Single edits to a nanobody against a Pseudomonadota hydroxylase

The starting design is a 124-residue nanobody (VHH) modelled against a hydroxylase from Pseudomonadota, whose sequence here may be one domain of the enzyme. All structures are models, and every effect on binding is computed from them rather than measured.

Target: MSEADILDALHSVDDPEAGMSVVDLGLVYRVSASDNHVKVEMTMTSPACPLGDYLTDAVAEAVRRVSPDAEVEVVLVWDPPWTPERMSPEAQKRFGWTS

Starting nanobody: EVQLVESGGGLVRAGGSLRLSCAASLRTSPGTHVYMGWFRQDPGKEREFVAAINWNTGITSYPDSVKGRFTISKDNARNAVYLQMNNLKPEDTAVYYCAVRLLYLRTLRTPDYWGQGTQVTVSS

The two are predicted to dock like this:
Amino acid sequence: MSEADILDALHSVDDPEAGMSVVDLGLVYRVSASDNHVKVEMTMTSPACPLGDYLTDAVAEAVRRVSPDAEVEVVLVWDPPWTPERMSPEAQKRFGWTS
Amino acid sequence: EVQLVESGGGLVRAGGSLRLSCAASLRTSPGTHVYMGWFRQDPGKEREFVAAINWNTGITSYPDSVKGRFTISKDNARNAVYLQMNNLKPEDTAVYYCAVRLLYLRTLRTPDYWGQGTQVTVSS
């Protein structure tokens, strides 16, 4: 399973407050995959966000669905801090004003 | 709650210039990103986006209809934005509204706040 395939699967994991995927929100910083190990480095929009355990569990479950034989590691990282500019162009349009 | 105070509207001939001002009573914090901007509206039509500035990055945005003629800028000390409108055309005639959008990073809520509007009239 390629890193691109795993990233595509993460589009199905939505932040329930935003109604948008963790990928569109720019929360996924890195996906690393080998034959039997997948690591996802991700963040939250704020250190005060209460959804950390929920979203990391949901990401892990989504990876296991497409890579059932792999050991899955999901870690929260805080450097660099998330900013709204990390969102996809479509997501930024929803939260900001554009032409 | 955010209060917005607009000024600078008026009557001007085509080709002229106006500068709109908007001061916001808002409290900035690390947990909140702020967008400020201008919209305009003709009677019976939807409000049209005119200009925005991301308060945190300084990045600006304009539609093609005003690009090159209008410039938004900010004053951090006054929590204010300005809209410089040059080479005005009769089709720029509208009520211009200052607006603030807050993005709360903890919850991703995005409430909008609007000024009362200021009339800009461009005579041919």

Residues are numbered sequentially along each chain, not by an antibody scheme. In the starting model, the target's C-terminal loop lies across the nanobody, with target W97 against binder Y35 (CDR1), F39 and F49 (framework), A52 (CDR2), and A99 and R101 (CDR3). R101 also hydrogen bonds to the backbone of target G96. A helical stretch of the target presents P84 to binder H33 and L103, and E85 to binder N54 and T57. Further along CDR3, the backbone of L105 hydrogen bonds to target T45, R106 rests on target A48, L108 meets target L25, T45 and F95, and T110 also touches that F95.

Each variant carries one nanobody edit and is compared with the baseline, the best design up to that point.

Variant 1. L105I, in CDR3, is predicted to be deleterious. The leucine's contact is a hydrogen bond from its backbone to target T45, and with isoleucine the model finds no reliable binding pose. Isoleucine has the same backbone groups but branches closer to them, so the shape of the side chain may matter to how this loop sits. L105 stays.

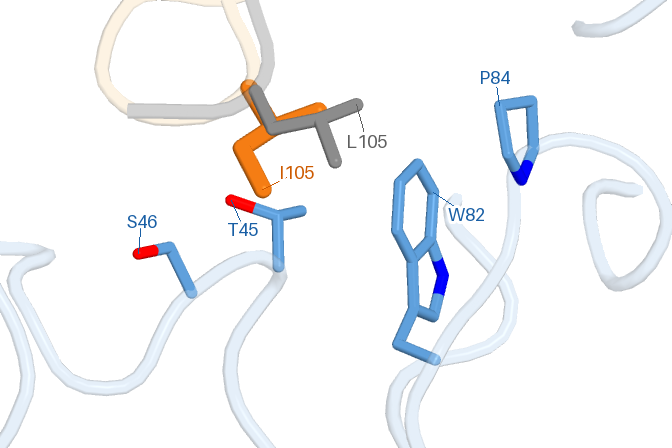
L105I beside target T45, S46, W82 and P84, with the old side chain in gray, the new one in orange and target residues in blue. Only one of the repeated predictions is pictured each time, with dashes for its possible hydrogen bonds; the text follows the consensus of the predictions, so the two can differ.

Variant 2. L105F is also predicted to be deleterious. The aromatic ring keeps the position hydrophobic, yet the complex is again too uncertain to say whether the bond to target T45 survives. Greasiness alone does not seem to be enough here, and the starting design remains the baseline.

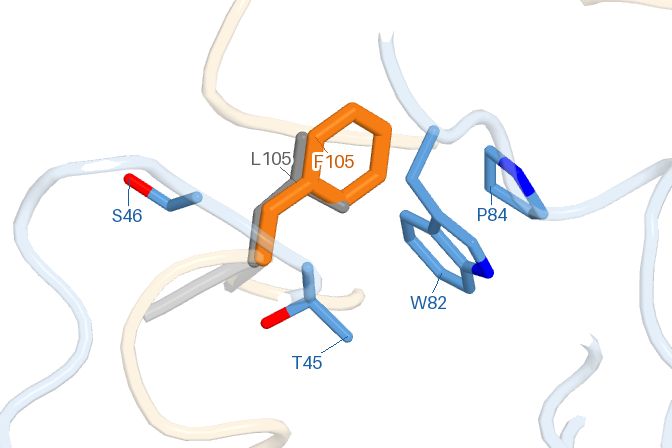
L105F with target T45, S46, W82 and P84.

Variant 3. For G37D, in CDR1, the predicted effect is deleterious. The glycine only grazes target W97, and the aspartate variant has no dependable pose. A plausible reading is that glycine leaves room for the indole ring, whereas aspartate adds bulk and a charge to a largely nonpolar site. The edit is dropped.

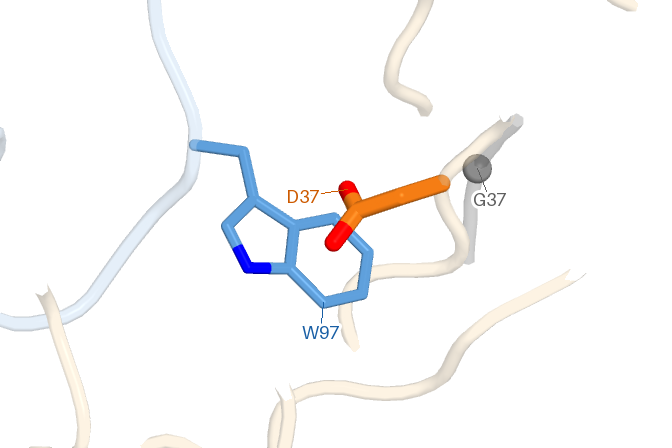
G37D near target W97, with the variant laid onto the earlier design's pose.

Variant 4. P111Q, in CDR3, is predicted to be beneficial. Neither proline nor glutamine holds a consistent contact with the target, so the effect appears indirect. Binder N54 now packs against target E85, and binder T57 gains a hydrogen bond to that glutamate and a contact with target T83, while binder L103 leaves target F95. Removing proline's backbone constraint may let the nanobody settle differently, though the contacts do not establish this. P111Q enters the baseline.

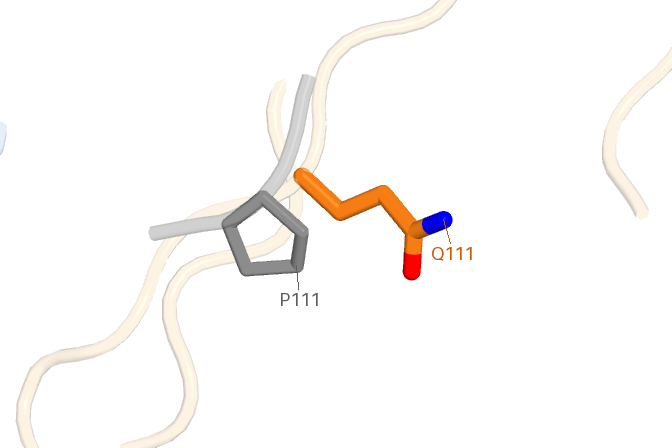
P111Q, with no target residue close enough to be drawn.

Variant 5. Y35N, in CDR1, is predicted to be strongly deleterious. In the baseline, the tyrosine lies against target P84, G96 and W97, spanning the helical stretch and the C-terminal loop. With asparagine, no convincing complex forms in the model. A short polar side chain probably cannot replace the broad ring surface that joins these two patches, and Y35 is retained.

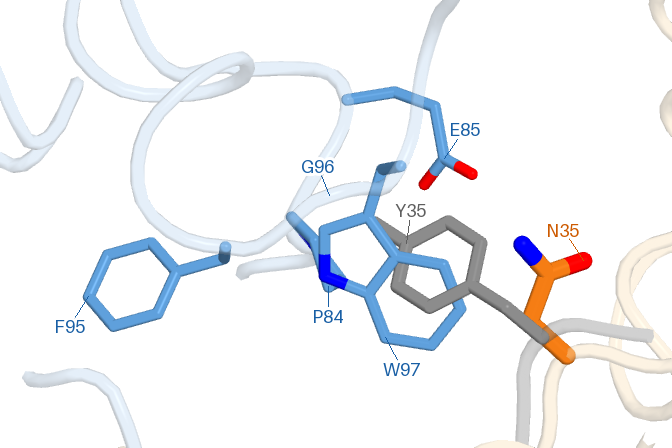
Y35N among target P84, E85, F95, G96 and W97.

Variant 6. Prediction marks S61F, in CDR2, as strongly beneficial. The serine only skims target W97, T98 and S99, whereas phenylalanine packs against target E85 and T98. Both are polar, but their carbon atoms offer surface to a ring, which seems to fill a gap that serine leaves open. Elsewhere, binder L105 picks up target W82 and binder A52 loses target W97. The baseline becomes P111Q+S61F.

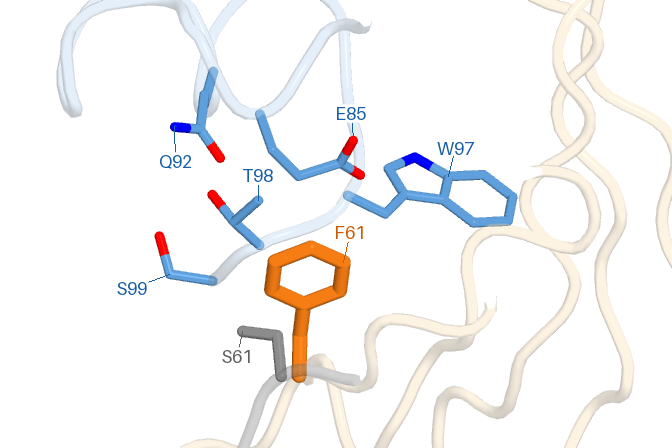
S61F with target E85, Q92, W97, T98 and S99.

Variant 7. I59L, in CDR2, has a strongly deleterious predicted effect. Leucine packs against target E85 just as isoleucine does, but nearby binder T57 loses both its hydrogen bond and its packing with that glutamate. The two side chains are the same size, so the likely problem is that leucine carries its branch farther out and disturbs the fit around target E85. The baseline is unchanged.

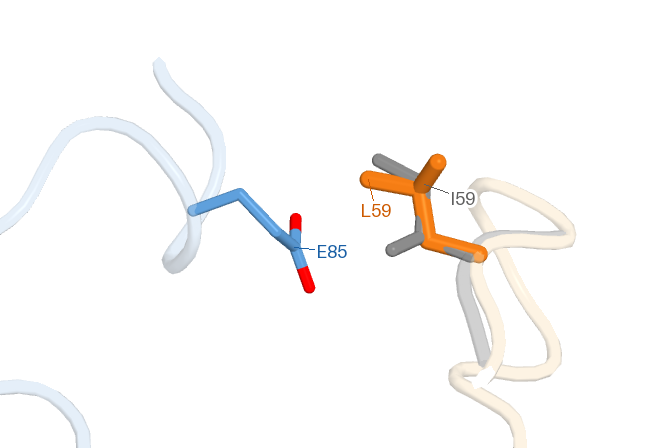
I59L next to target E85.

Variant 8. F61L, at the same CDR2 position as variant 6, is predicted to be strongly deleterious. Leucine holds no stable contact with the target, giving up the ring's packing on target E85 and T98, and binder Y35 slips off target G96. New contacts do appear: binder A52 with target W97, binder R106 with target P50, and a hydrogen bond from binder R101 to the backbone of target F95. They evidently do not compensate. Taken with the serine result, this suggests that the position needs the reach and flat face of a ring, so F61 stays.

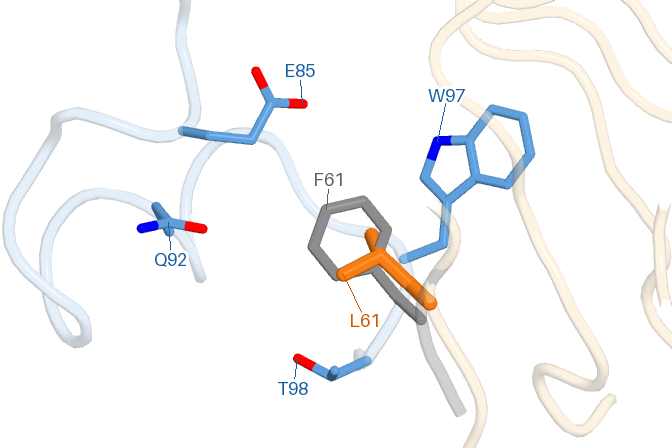
F61L with target E85, Q92, W97 and T98.

Variant 9. A strongly deleterious effect is predicted for L103Y, in CDR3. The leucine sits against target P84, and the tyrosine variant cannot be placed on the target with confidence. Aromatic rings often stack well on proline, but this one may be too large or rigid for the space. The edit is not kept.

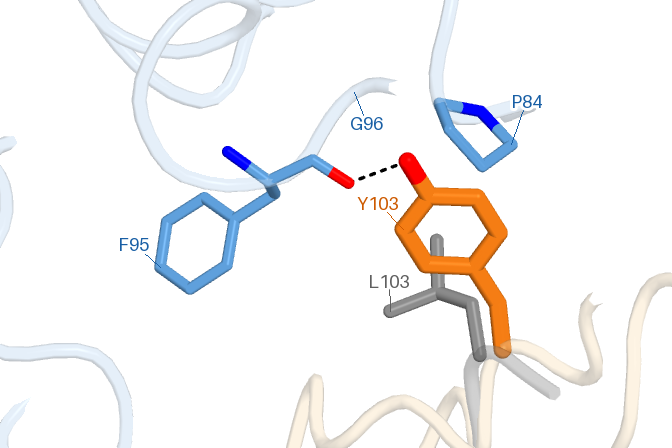
L103Y near target P84, F95 and G96.

Variant 10. I59A, in CDR2, is predicted to be beneficial. Alanine still packs against target E85, and binder A52 regains its contact with target W97. A methyl group therefore seems sufficient here. Together with the leucine result, this points to a tight spot where bulk interferes with the neighbours' fit. The baseline is now P111Q+S61F+I59A.

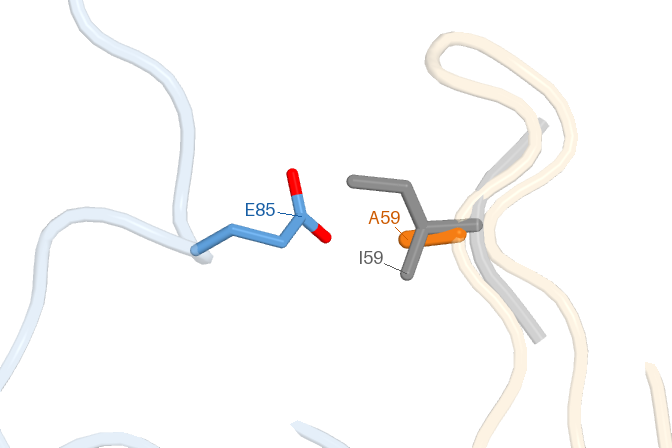
I59A next to target E85.

Variant 11. A99G, at the base of the binder's CDR3, comes out as beneficial in the prediction. The alanine packs against target W97 and the glycine hardly reaches it, but framework W114 of the binder now meets that tryptophan. Removing the methyl group may let the target's indole settle against a larger aromatic partner. A99G joins the baseline.

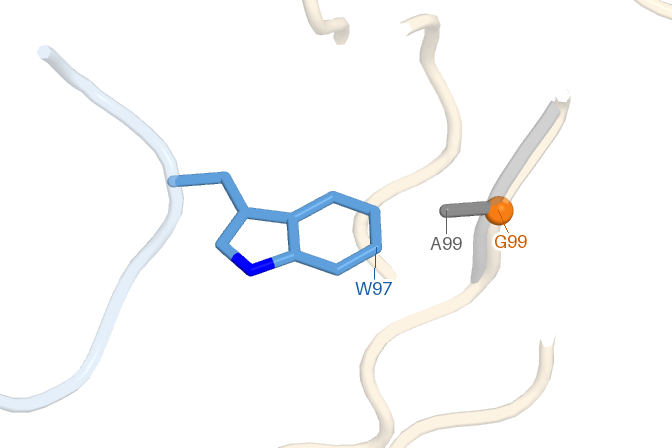
Binder edit A99G beside target W97.

Variant 12. R101G, in CDR3, is predicted to be strongly deleterious. The arginine hydrogen bonds to the backbone of target G96 and lies along target G96 and W97. Glycine leaves the model without a credible pose. The edit removes a polar anchor and a long packing surface and also loosens the loop, so any of these could contribute. R101 is retained.

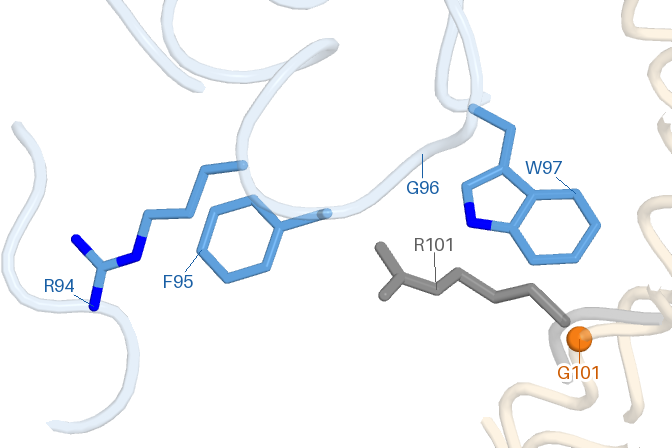
R101G with target R94, F95, G96 and W97, the variant laid onto the earlier design's pose.

Variant 13. For G37M, in CDR1, the prediction is strongly deleterious. The glycine's faint contact with target W97 gives way to an unresolved binding pose. Methionine is uncharged, flexible and normally a good partner for tryptophan, so this result and the aspartate one point more to lack of room than to charge. The baseline keeps G37.

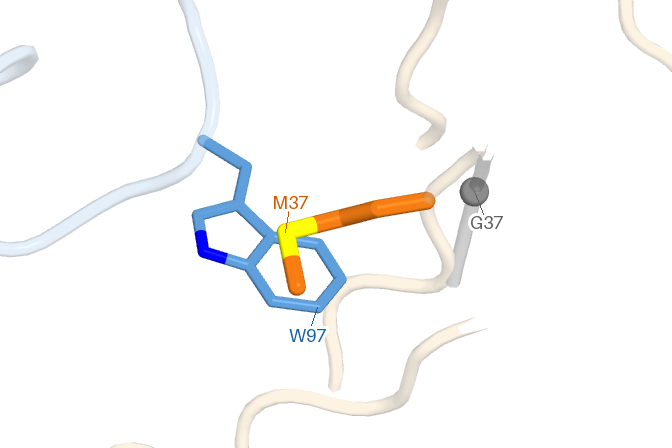
G37M near target W97, with the variant laid onto the earlier design's pose.

Variant 14. L103F, in CDR3, is predicted to be strongly deleterious. Phenylalanine keeps the leucine's contact with target P84 and adds target W82 and F95. Binder Y35 and N54 gain a hydrogen bond and packing, respectively, with target E85, and binder L105 reaches target P84. However, binder Y35 leaves target G96, binder T57 stops packing on target E85, and binder L108 leaves target L25. The ring seems to gain its contacts by displacing others. Since tyrosine also fares badly, ring bulk is a likelier cause than the hydroxyl, and L103 stays.

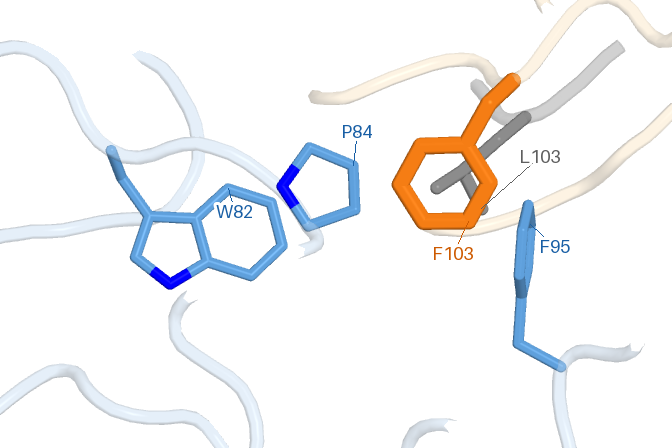
L103F with target W82, P84 and F95.

Variant 15. G37N, in CDR1, is predicted to be strongly deleterious. Where glycine just brushes target W97, asparagine yields no trustworthy pose. Charged, hydrophobic and neutral polar replacements have now all scored below glycine, consistent with a site that has little space for a side chain. The edit is discarded.

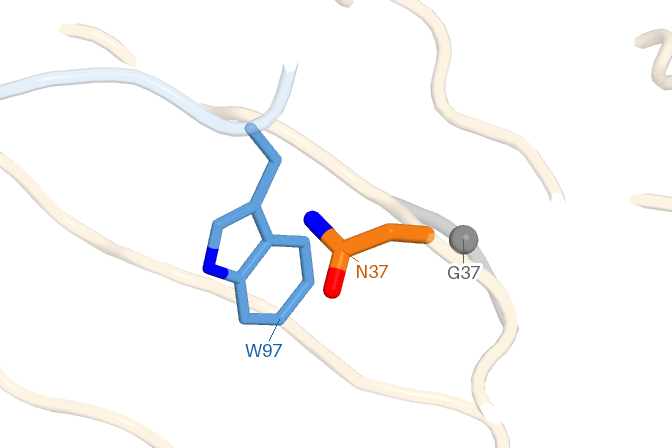
G37N near target W97, with the variant laid onto the earlier design's pose.

Variant 16. The predicted effect of L105Q, in CDR3, is deleterious. Glutamine preserves the leucine's backbone hydrogen bond to target T45 and its packing on target W82, and adds a side-chain hydrogen bond to the backbone of target T45. The contacts alone do not explain the decline, although taking an amide out of water can cost more than a new bond repays. Leucine remains preferred over every replacement tried here.

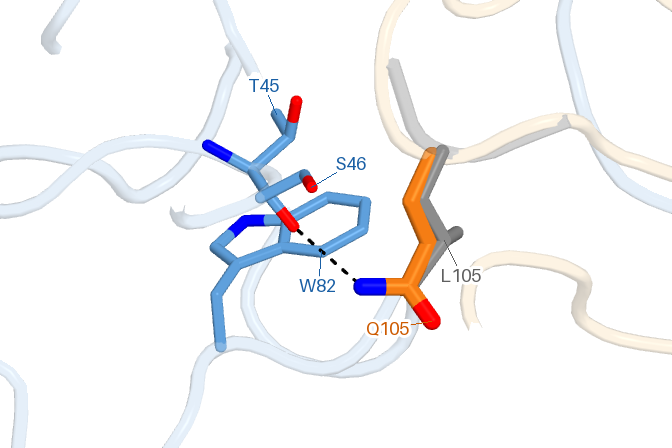
L105Q with target T45, S46 and W82.

Variant 17. G99N, in the binder's CDR3, is predicted to be strongly deleterious. The glycine's slight contact with target W97 disappears, and asparagine finds no lasting partner on the target. Binder F39 loses target W97, binder F49 loses target S99, and binder Y35 loses target G96. A new hydrogen bond from binder Y35 to target E85 and renewed packing of binder L103 on target F95 do not offset this. The larger side chain probably pushes the target's C-terminal loop out of place, which fits the preference for glycine over alanine. The binder keeps G99.

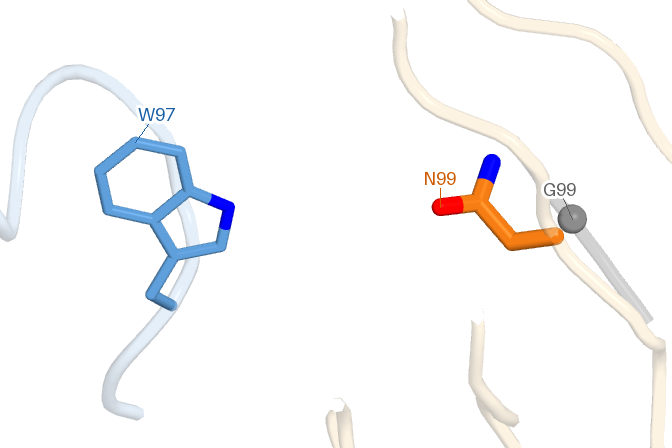
Binder edit G99N beside target W97.

The best design overall is variant 11, which carries I59A+S61F+A99G+P111Q. It is predicted to bind far better than the starting design, and its interface is modelled with confidence.

Final nanobody: EVQLVESGGGLVRAGGSLRLSCAASLRTSPGTHVYMGWFRQDPGKEREFVAAINWNTGATFYPDSVKGRFTISKDNARNAVYLQMNNLKPEDTAVYYCGVRLLYLRTLRTQDYWGQGTQVTVSS

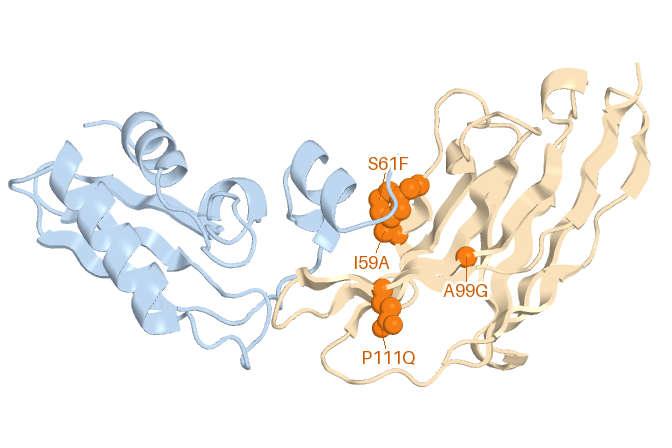
The whole final complex, with the target in pale blue, the binder in pale orange and the side chains that differ from the start as orange spheres.

The predictions favor a binder that gives target W97 a roomy, largely aromatic pocket. Binder Y35, F39, F49, A52 and W114 line it, and R101 both packs there and hydrogen bonds to the backbone of target G96. Of these, only Y35 and R101 were edited, and shrinking either is strongly disfavored. Glycine is preferred at binder positions 37 and 99, apparently because it leaves space for the tryptophan.

Around target E85, the predictions favor hydrogen-bonding side chains at binder 54 and 57, a small alanine at 59, and a phenylalanine at 61 that also reaches target T98. In CDR3 they favor leucine at 103 against target P84, leucine at 105 beside target T45 and W82, and glutamine over proline at 111, away from direct contact. Binder L108, which was never edited, covers the patch formed by target L25, T45, W82 and F95.

The changes to avoid, by these predictions, are added bulk at binder 37 or 99, leucine at 59 or 61, aromatic rings at 103, and isoleucine, phenylalanine or glutamine at 105. An extra contact or hydrogen bond does not by itself improve predicted binding to this target, and a smaller side chain can do better when it lets its neighbours fit.